Editing a minibinder against a DUF2023 protein

The target was a DUF2023 domain-containing protein from Alphaproteobacteria, and the sequence used may represent just one domain. Its binding site combined a beta strand bearing a phenylalanine with nearby loops and helices carrying several charged side chains.

Target sequence: MKVLINQIYEYRKGVRALFMLTASGPEIAQSAARLEREGIDHFLHFVSPTKTNIFFGRKPWVETARRIVTCPLNRLSPEEDFILGTLLGYDGEGQCHRYLTRRSRHDGLAPPPESRADWQGATAGV

Starting binder, 64 residues: SEERKILEELQEKYFKKNFEYMDKVRQAFKAGDEEGFEKFTKKKDAAQEIAIAAMALLFELDNQ

Predicted starting complex, target first:
């Protein structure tokens, strides 16, 4: 909850318009309930029994992300991955390098690794 | 316990259904099928709610 509270503060200050955090167990329902009480648009993205991503923010950003985030994040196309990283406010130069690398892999190589370290979702915390 | 086994099976079933519907949502979106997108998004969300409920009950059992 500490991470979510800090992200809601940043959202209210207008620092970013879309946020992602990772939650598990009772923190999933607790986080969703807090976002409902705050009147903040959000959706949940199941990854595994122990990992759920929660996306929240301004409605147009959230609705765009909802249409992109329809598979495991490591299975996004290079274009979908780039759009999502940009919406989340990740470093633009880094996202461009990532896109070019993933585009090259997608065109004829093995799929990207399952555990992609440069997705920087916040953990819900306790 | 028998309750734990039932809840674990329910959680697993609806995690699987959530992933199945999510794939259909993705296919509908890419095809420009707006009606399918809305329908499968609702089904995906319903399966998700059931899986979350089972998960919450399992947590309660583990903390008795």
């Amino acid at each position: 909850m500490k991470v979510l509270i800090n992200q809601i503060y940043e959202y209210r200050k207008g620092v970013r318009a879309l946020f992602m955090l990772t939650a598990s167990g009772p923190e999933i329902a607790q986080s969703a309930a807090r976002l409902e009480r705050e009147g903040i648009d959000h959706f949940l993205h199941f990854v595994s029994p122990t990992k759920t991503n929660i996306f929240f923010g301004r409605k147009p950003w959230v609705e765009t992300a909802r249409r992109i985030v329809t598979c495991p994040l490591n299975r996004l196309s290079p274009e979908e991955d780039f759009i999502l990283g940009t919406l989340l406010g990740y470093d633009g130069e880094g996202q461009c390098h990532r896109y070019l690398t993933r585009r090259s892999r997608h065109d004829g190589l093995a799929p990207p690794p399952e555990s992609r370290a440069d997705w920087q979702g916040a953990t819900a915390g306790v | 316990s028998e309750e734990r086994k039932i809840l674990e099976e329910l959680q697993e079933k609806y995690f699987k259904k959530n992933f199945e519907y999510m794939d259909k949502v993705r296919q509908a979106f890419k095809a420009g099928d707006e009606e399918g997108f809305e329908k499968f998004t609702k089904k995906k969300d319903a399966a998700q709610e059931i899986a979350i409920a089972a998960m919450a009950l399992l947590f309660e059992l583990d903390n008795q």

All structures and binding effects described here came from computation rather than measurement.

The binder initially met the target with two helices. Its Phe15, Asn18, Phe19, Gln48, Ala51 and Ile52 surrounded target Phe46. Binder Met22 and Arg26 lay against the target's Thr70 region, binder Phe29 and Phe37 against target Arg67, and binder Met55 and Phe59 against the target's Gly25 to Ile28 stretch. Each design was compared with the parent sequence, meaning the best one up to that point.

1. Changing valine 25 to serine and arginine 26 to serine, both in the first helix, ranked far lower. Arg26 had hydrogen-bonded to target Thr70, rested against Thr70 and Cys71, and formed a salt bridge with Glu80, whereas Val25 only grazed Thr70. The variant could not be placed confidently on the target. Losing arginine's reach and charge was a plausible cause, but this design did not separate the edits.

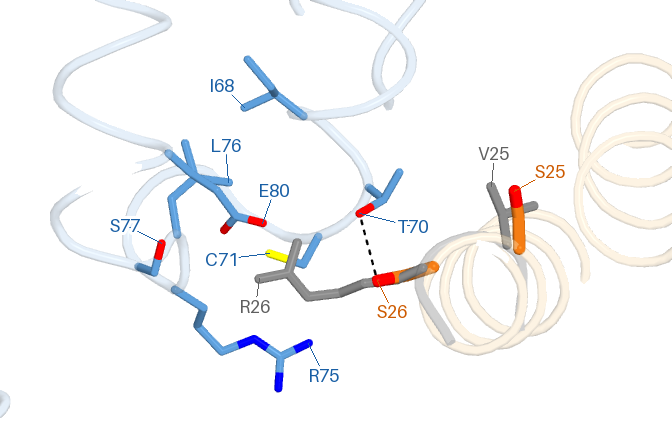
Valine 25 to serine and arginine 26 to serine, with old side chains in gray, new ones in orange, and target residues including Thr70, Cys71 and Glu80 in blue. In every panel, a dashed line is a polar contact in that particular model; the description keeps to bonds found in a majority of the models.

2. The edit of asparagine 18 to isoleucine, in the first helix, was predicted to diminish binding sharply. Isoleucine still touched target Phe46, and binder Lys44 gained a hydrogen bond to the target's Leu44 backbone. However, binder Ala51 and Ile52 lost Phe46, and binder Phe15 lost target Ser48. The branched side chain may have disturbed how its neighbours fitted around the ring.

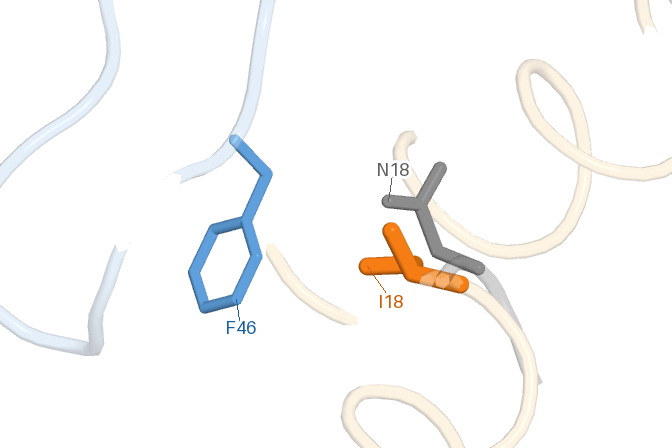
Asparagine 18 to isoleucine, beside target Phe46.

3. With arginine 26 to aspartate, predicted affinity was far lower. No reliable binding arrangement emerged. A short, negative side chain replaced the long, positive one that had paired with target Glu80, so attraction may have turned into repulsion, with too little reach left for Thr70 and Cys71. Editing this position alone was enough for a large loss.

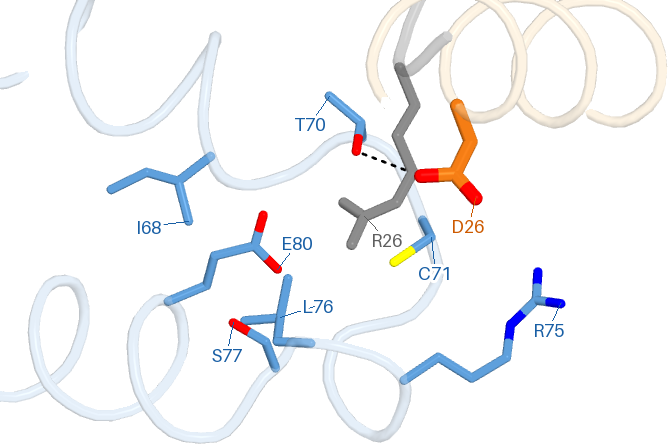
Arginine 26 to aspartate, near target Thr70, Cys71 and Glu80.

4. Changing phenylalanine 15 to methionine, in the first helix, left the ranking about the same. The ring had contacted target Phe46, Ser48 and Pro49, and methionine retained Phe46 and Pro49. A flexible hydrophobic chain apparently sufficed in this background, but the edit was not kept.

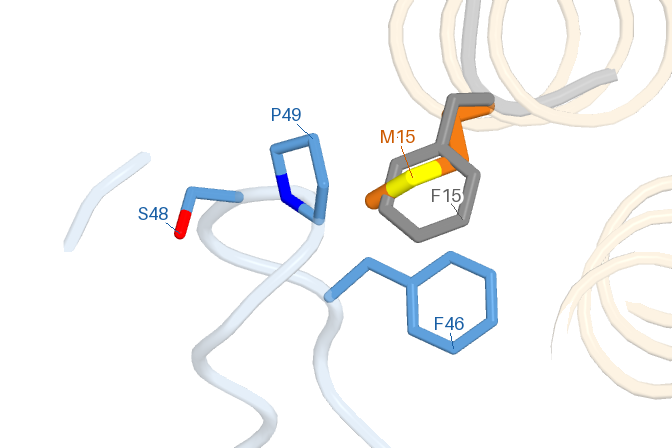
Phenylalanine 15 to methionine, with target Phe46, Ser48 and Pro49.

5. The design with threonine 41 to serine, in the second helix, ranked higher. Neither residue made a lasting target contact, although binder Ile52 gained packing against target Leu44. Serine keeps the hydroxyl while dropping a methyl group, which might have let the helix settle differently, so any benefit was probably indirect. This became the parent sequence.

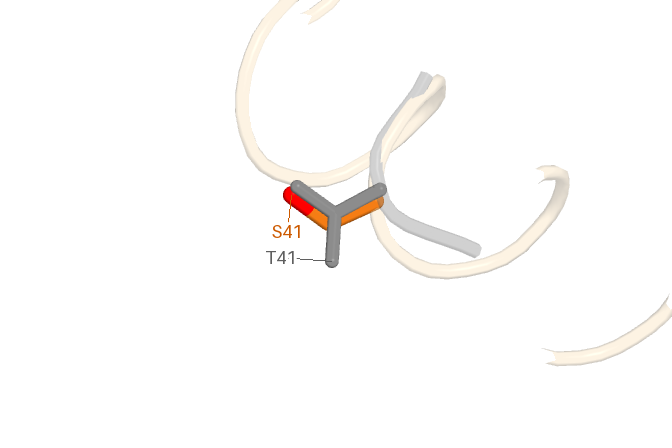
Threonine 41 to serine, with no target residue close enough to be drawn.

6. For phenylalanine 19 to methionine, in the first helix, the predicted effect was negative. Phenylalanine had rested on target Phe46 and Val47, while methionine found no consistent partner. Binder Gln48 also lost the hydrogen bond it made to the target's Leu44 backbone in the parent sequence. A broad, rigid ring seemed to cover this part of the strand better than a flexible chain.

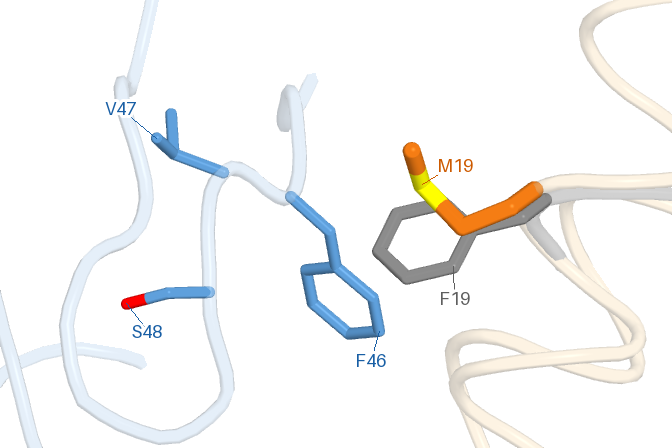
Phenylalanine 19 to methionine, alongside target Phe46, Val47 and Ser48.

7. Together, phenylalanine 15 to tyrosine and alanine 46 to lysine were expected to hurt binding greatly. Tyrosine preserved the contacts with target Phe46, Ser48 and Pro49 and added a hydrogen bond to the Ser48 backbone. Binder position 46, in the second helix, had no stable target contact before or after, but binder Ile52 lost target Leu44. These modest shifts did not explain the size of the drop or identify the responsible edit.

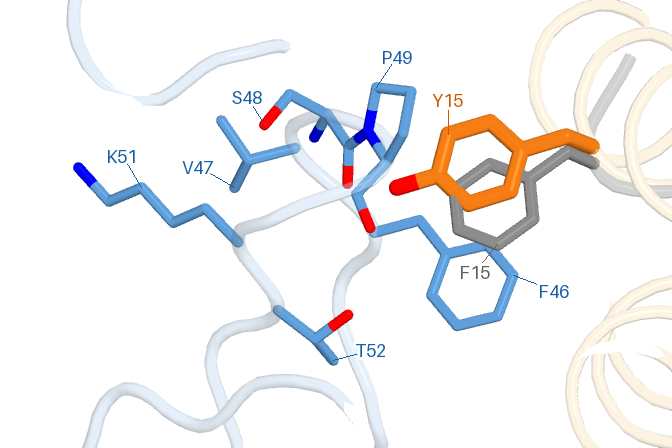
Phenylalanine 15 to tyrosine, among target residues including Phe46, Ser48 and Pro49.

8. Predicted affinity was much lower after changing methionine 22 to glutamine in the first helix. Methionine had packed against target His45 and Thr70, and glutamine reached only Thr70. The side chains are similar in length, suggesting that a polar amide was a poor substitute for methionine's nonpolar surface between the strand and the loop.

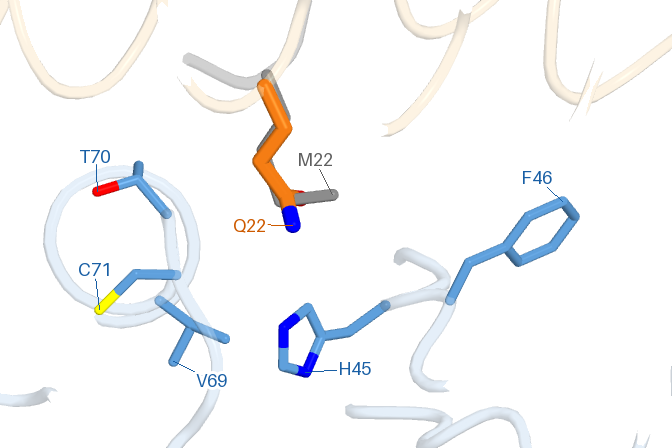
Methionine 22 to glutamine, near target His45, Phe46 and Thr70.

9. Combining glutamine 48 to alanine with isoleucine 52 to valine, both in the second helix, ranked far lower. Gln48 had hydrogen-bonded to the target's Leu44 backbone and lain against Leu44 and Phe46, while Ile52 had touched target Ile28, Ala29, Leu44 and Phe46. The variant gave no trustworthy model of the complex. Shortening both side chains probably removed too much support along the strand, though their separate contributions remained unknown.

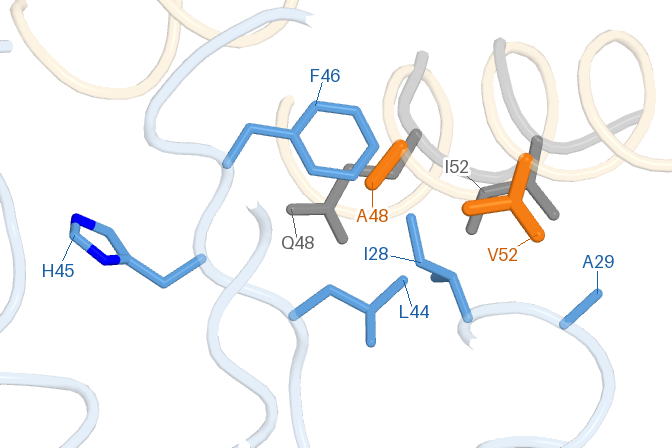
Glutamine 48 to alanine and isoleucine 52 to valine, with target Ile28, Ala29, Leu44 and Phe46.

10. On its own, phenylalanine 15 to tyrosine left predicted affinity essentially unchanged. The ring again kept target Phe46, Ser48 and Pro49 and added the hydrogen bond to the Ser48 backbone. That bond may only have repaid the cost of taking a hydroxyl out of water, and the edit was not retained. The result pointed to binder Lys46, alone or combined with tyrosine, as the problem in design 7.

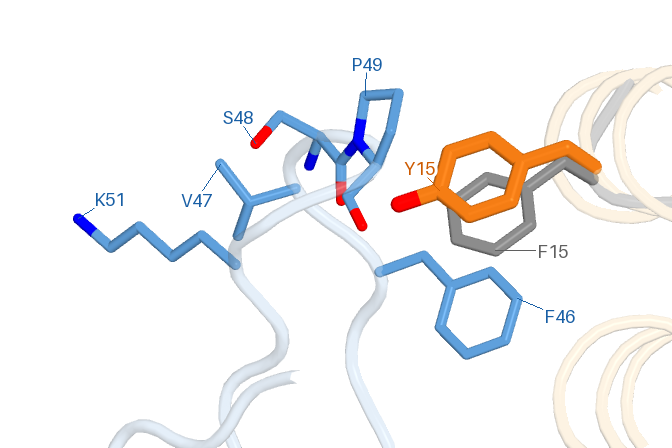
Phenylalanine 15 to tyrosine, beside target Phe46, Val47, Ser48 and Pro49.

11. Pairing phenylalanine 15 to tyrosine with methionine 22 to glutamine had a strongly negative predicted effect. Tyrosine kept the ring's packing and bonded to the target's Ser48 backbone, but position 22 again lost target His45, and binder Phe29 lost target Arg67. Given designs 8 and 10, glutamine was the likely cause, and the added hydrogen bond did not compensate.

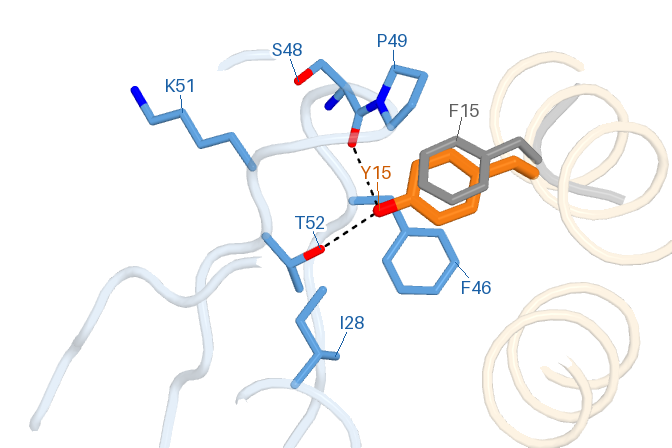
Phenylalanine 15 to tyrosine, with target residues including Ile28, Phe46, Ser48 and Pro49.

12. Changing glutamate 49 to tyrosine, in the second helix, was predicted to diminish binding. Neither side chain engaged the target steadily, although binder Ile52 lost its contact with target Ala29. Exchanging a charged, helix-friendly residue for a bulky ring might have shifted the helix, but the contacts offered no firm explanation.

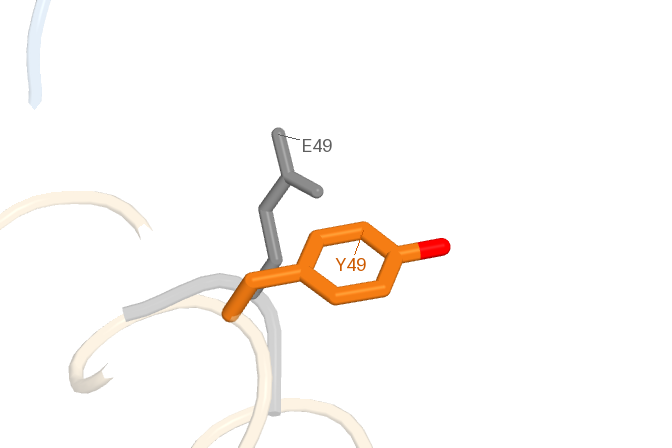
Glutamate 49 to tyrosine, with no target residue near enough to appear.

13. The design carrying methionine 55 to histidine, in the second helix, ranked lower. Methionine had lain against target Gly25 and Ile28. Histidine kept Gly25, hydrogen-bonded to its backbone, and exchanged Ile28 for Thr50. Elsewhere, binder Gln11 gained packing and a backbone hydrogen bond with target Pro49, and binder Phe19 reached target Pro72. However, binder Gln48 lost its bond to target Leu44, and binder Ile52 lost target Ala29. The new contacts were apparently worth less than those they displaced.

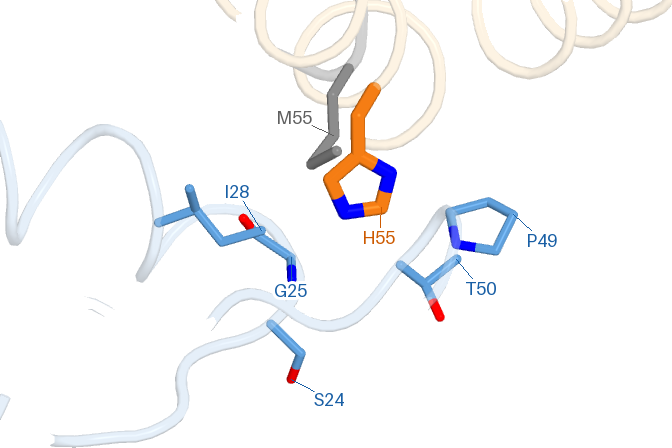
Methionine 55 to histidine, near target Gly25, Ile28 and Thr50.

14. Asparagine 18 to alanine was expected to hurt binding severely. Unlike asparagine, alanine did not hold contact with target Phe46, and binder Ile52 lost target Ala29 and Leu44. Binder Lys44 and Gln48 gained hydrogen bonds to the target backbone at Leu44 and Phe46, respectively, and binder Met55 reached target Pro49. Together with design 2, this suggested that asparagine's particular shape and polarity suited the space beside the ring.

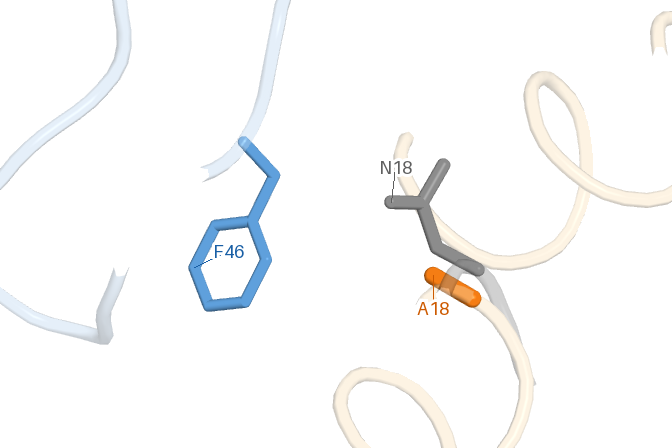
Asparagine 18 to alanine, beside target Phe46.

15. With asparagine 18 to tryptophan and glutamine 48 to leucine, predicted affinity was far lower. Both original amides had touched target Phe46, and the variant could not be positioned with confidence. Tryptophan may have crowded the site, while leucine's side chain cannot reproduce glutamine's hydrogen bond to the target's Leu44 backbone. Either edit, or both, could have been responsible.

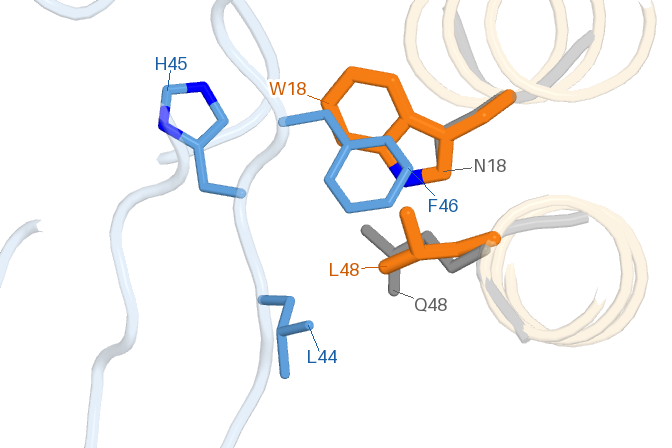
Asparagine 18 to tryptophan and glutamine 48 to leucine, overlaid on the earlier design's pose beside target Leu44, His45 and Phe46.

16. The predicted effect of phenylalanine 37 to tyrosine, in the second helix, was negative. Both rings leaned against target Arg67, so the contacts did not explain the difference. One possibility was that the added hydroxyl became partly buried without finding a hydrogen-bond partner.

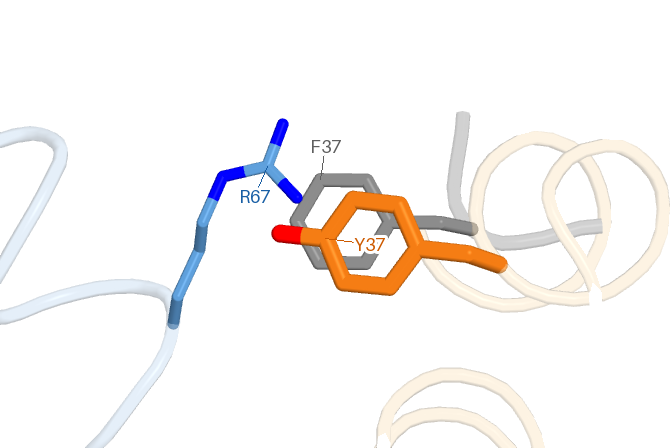
Phenylalanine 37 to tyrosine, next to target Arg67.

17. Phenylalanine 15 to methionine, now in the parent sequence containing Ser41, ranked lower. Methionine retained target Phe46, Ser48 and Pro49, but binder Gln48 lost its bond to the target's Leu44 backbone, and binder Ile52 lost target Ala29. The same edit had been neutral in design 4, so its cost seemed to depend on the surrounding sequence, perhaps through the seating of the second helix.

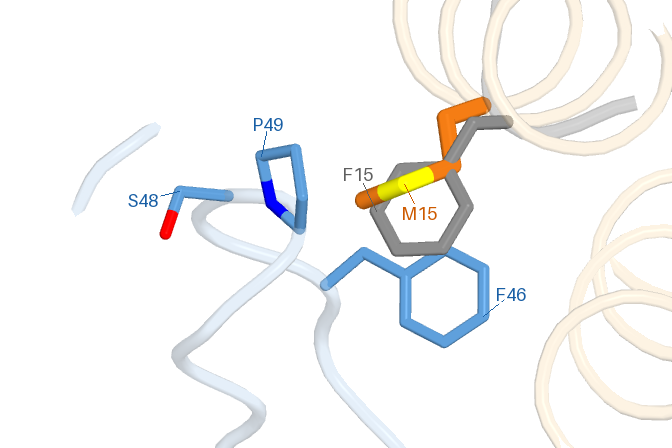
Phenylalanine 15 to methionine, alongside target Phe46, Ser48 and Pro49.

18. Changing phenylalanine 29 to valine together with glutamate 49 to tyrosine was predicted to boost binding. Valine, in the first helix, maintained the contact with target Arg67, and position 49 still had no steady partner. Binder Glu34 gained a salt bridge with Arg67, possibly because removing the ring gave the charges room to meet. Since Tyr49 alone had ranked lower in design 12, the gain appeared to depend on Val29, although valine was never tried without tyrosine. Both edits were kept.

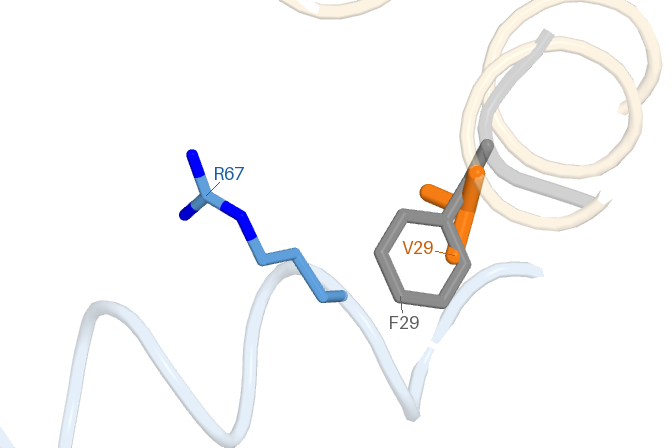
Phenylalanine 29 to valine, next to target Arg67.

Design 18 was the best overall, carrying phenylalanine 29 to valine, threonine 41 to serine and glutamate 49 to tyrosine. It ranked far higher than the starting binder, and its interface was predicted with confidence.

Final sequence: SEERKILEELQEKYFKKNFEYMDKVRQAVKAGDEEGFEKFSKKKDAAQYIAIAAMALLFELDNQ

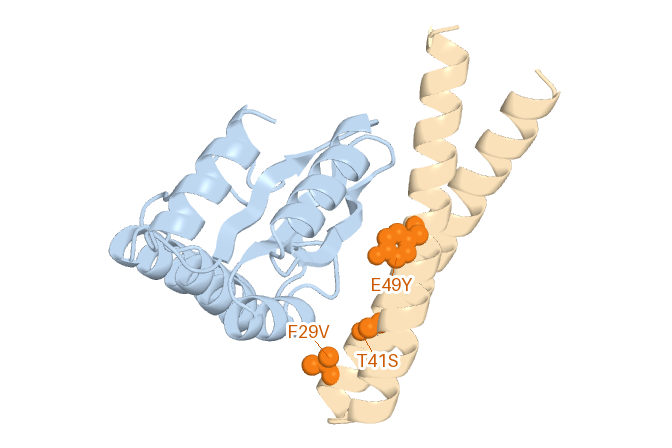
The whole final complex, with the target in pale blue, the binder in pale orange, and side chains that differ from the start as orange spheres.

The predictions favored a close fit around target Phe46, supplied by binder Phe15, Asn18, Phe19, Gln48, Ala51 and Ile52. An aromatic ring was the safest choice at 15, where tyrosine was tolerated, and phenylalanine was preferred to methionine at 19. Position 18 strongly favored asparagine over isoleucine or alanine. Gln48 offered an amide to the target's Leu44 backbone and Ile52 supplied hydrophobic bulk, although both were edited only in pairs.

Around that centre, the predictions favored nonpolar methionines at binder positions 22 and 55, and a long, positive arginine at 26 facing target Thr70 and Glu80. Near target Arg67, the preferred arrangement was binder Phe37, the smaller Val29 and a salt bridge from Glu34. Away from direct contact, serine was favored at binder position 41, while Tyr49 had no demonstrated benefit of its own.

The changes to avoid were charge reversal at 26, more polar replacements at 22, 37 or 55, shortening 48 and 52 together, and probably lysine at binder position 46. Extra hydrogen bonds to the target backbone did not by themselves raise predicted affinity, and the designs that ranked higher kept the packing around target Phe46 intact.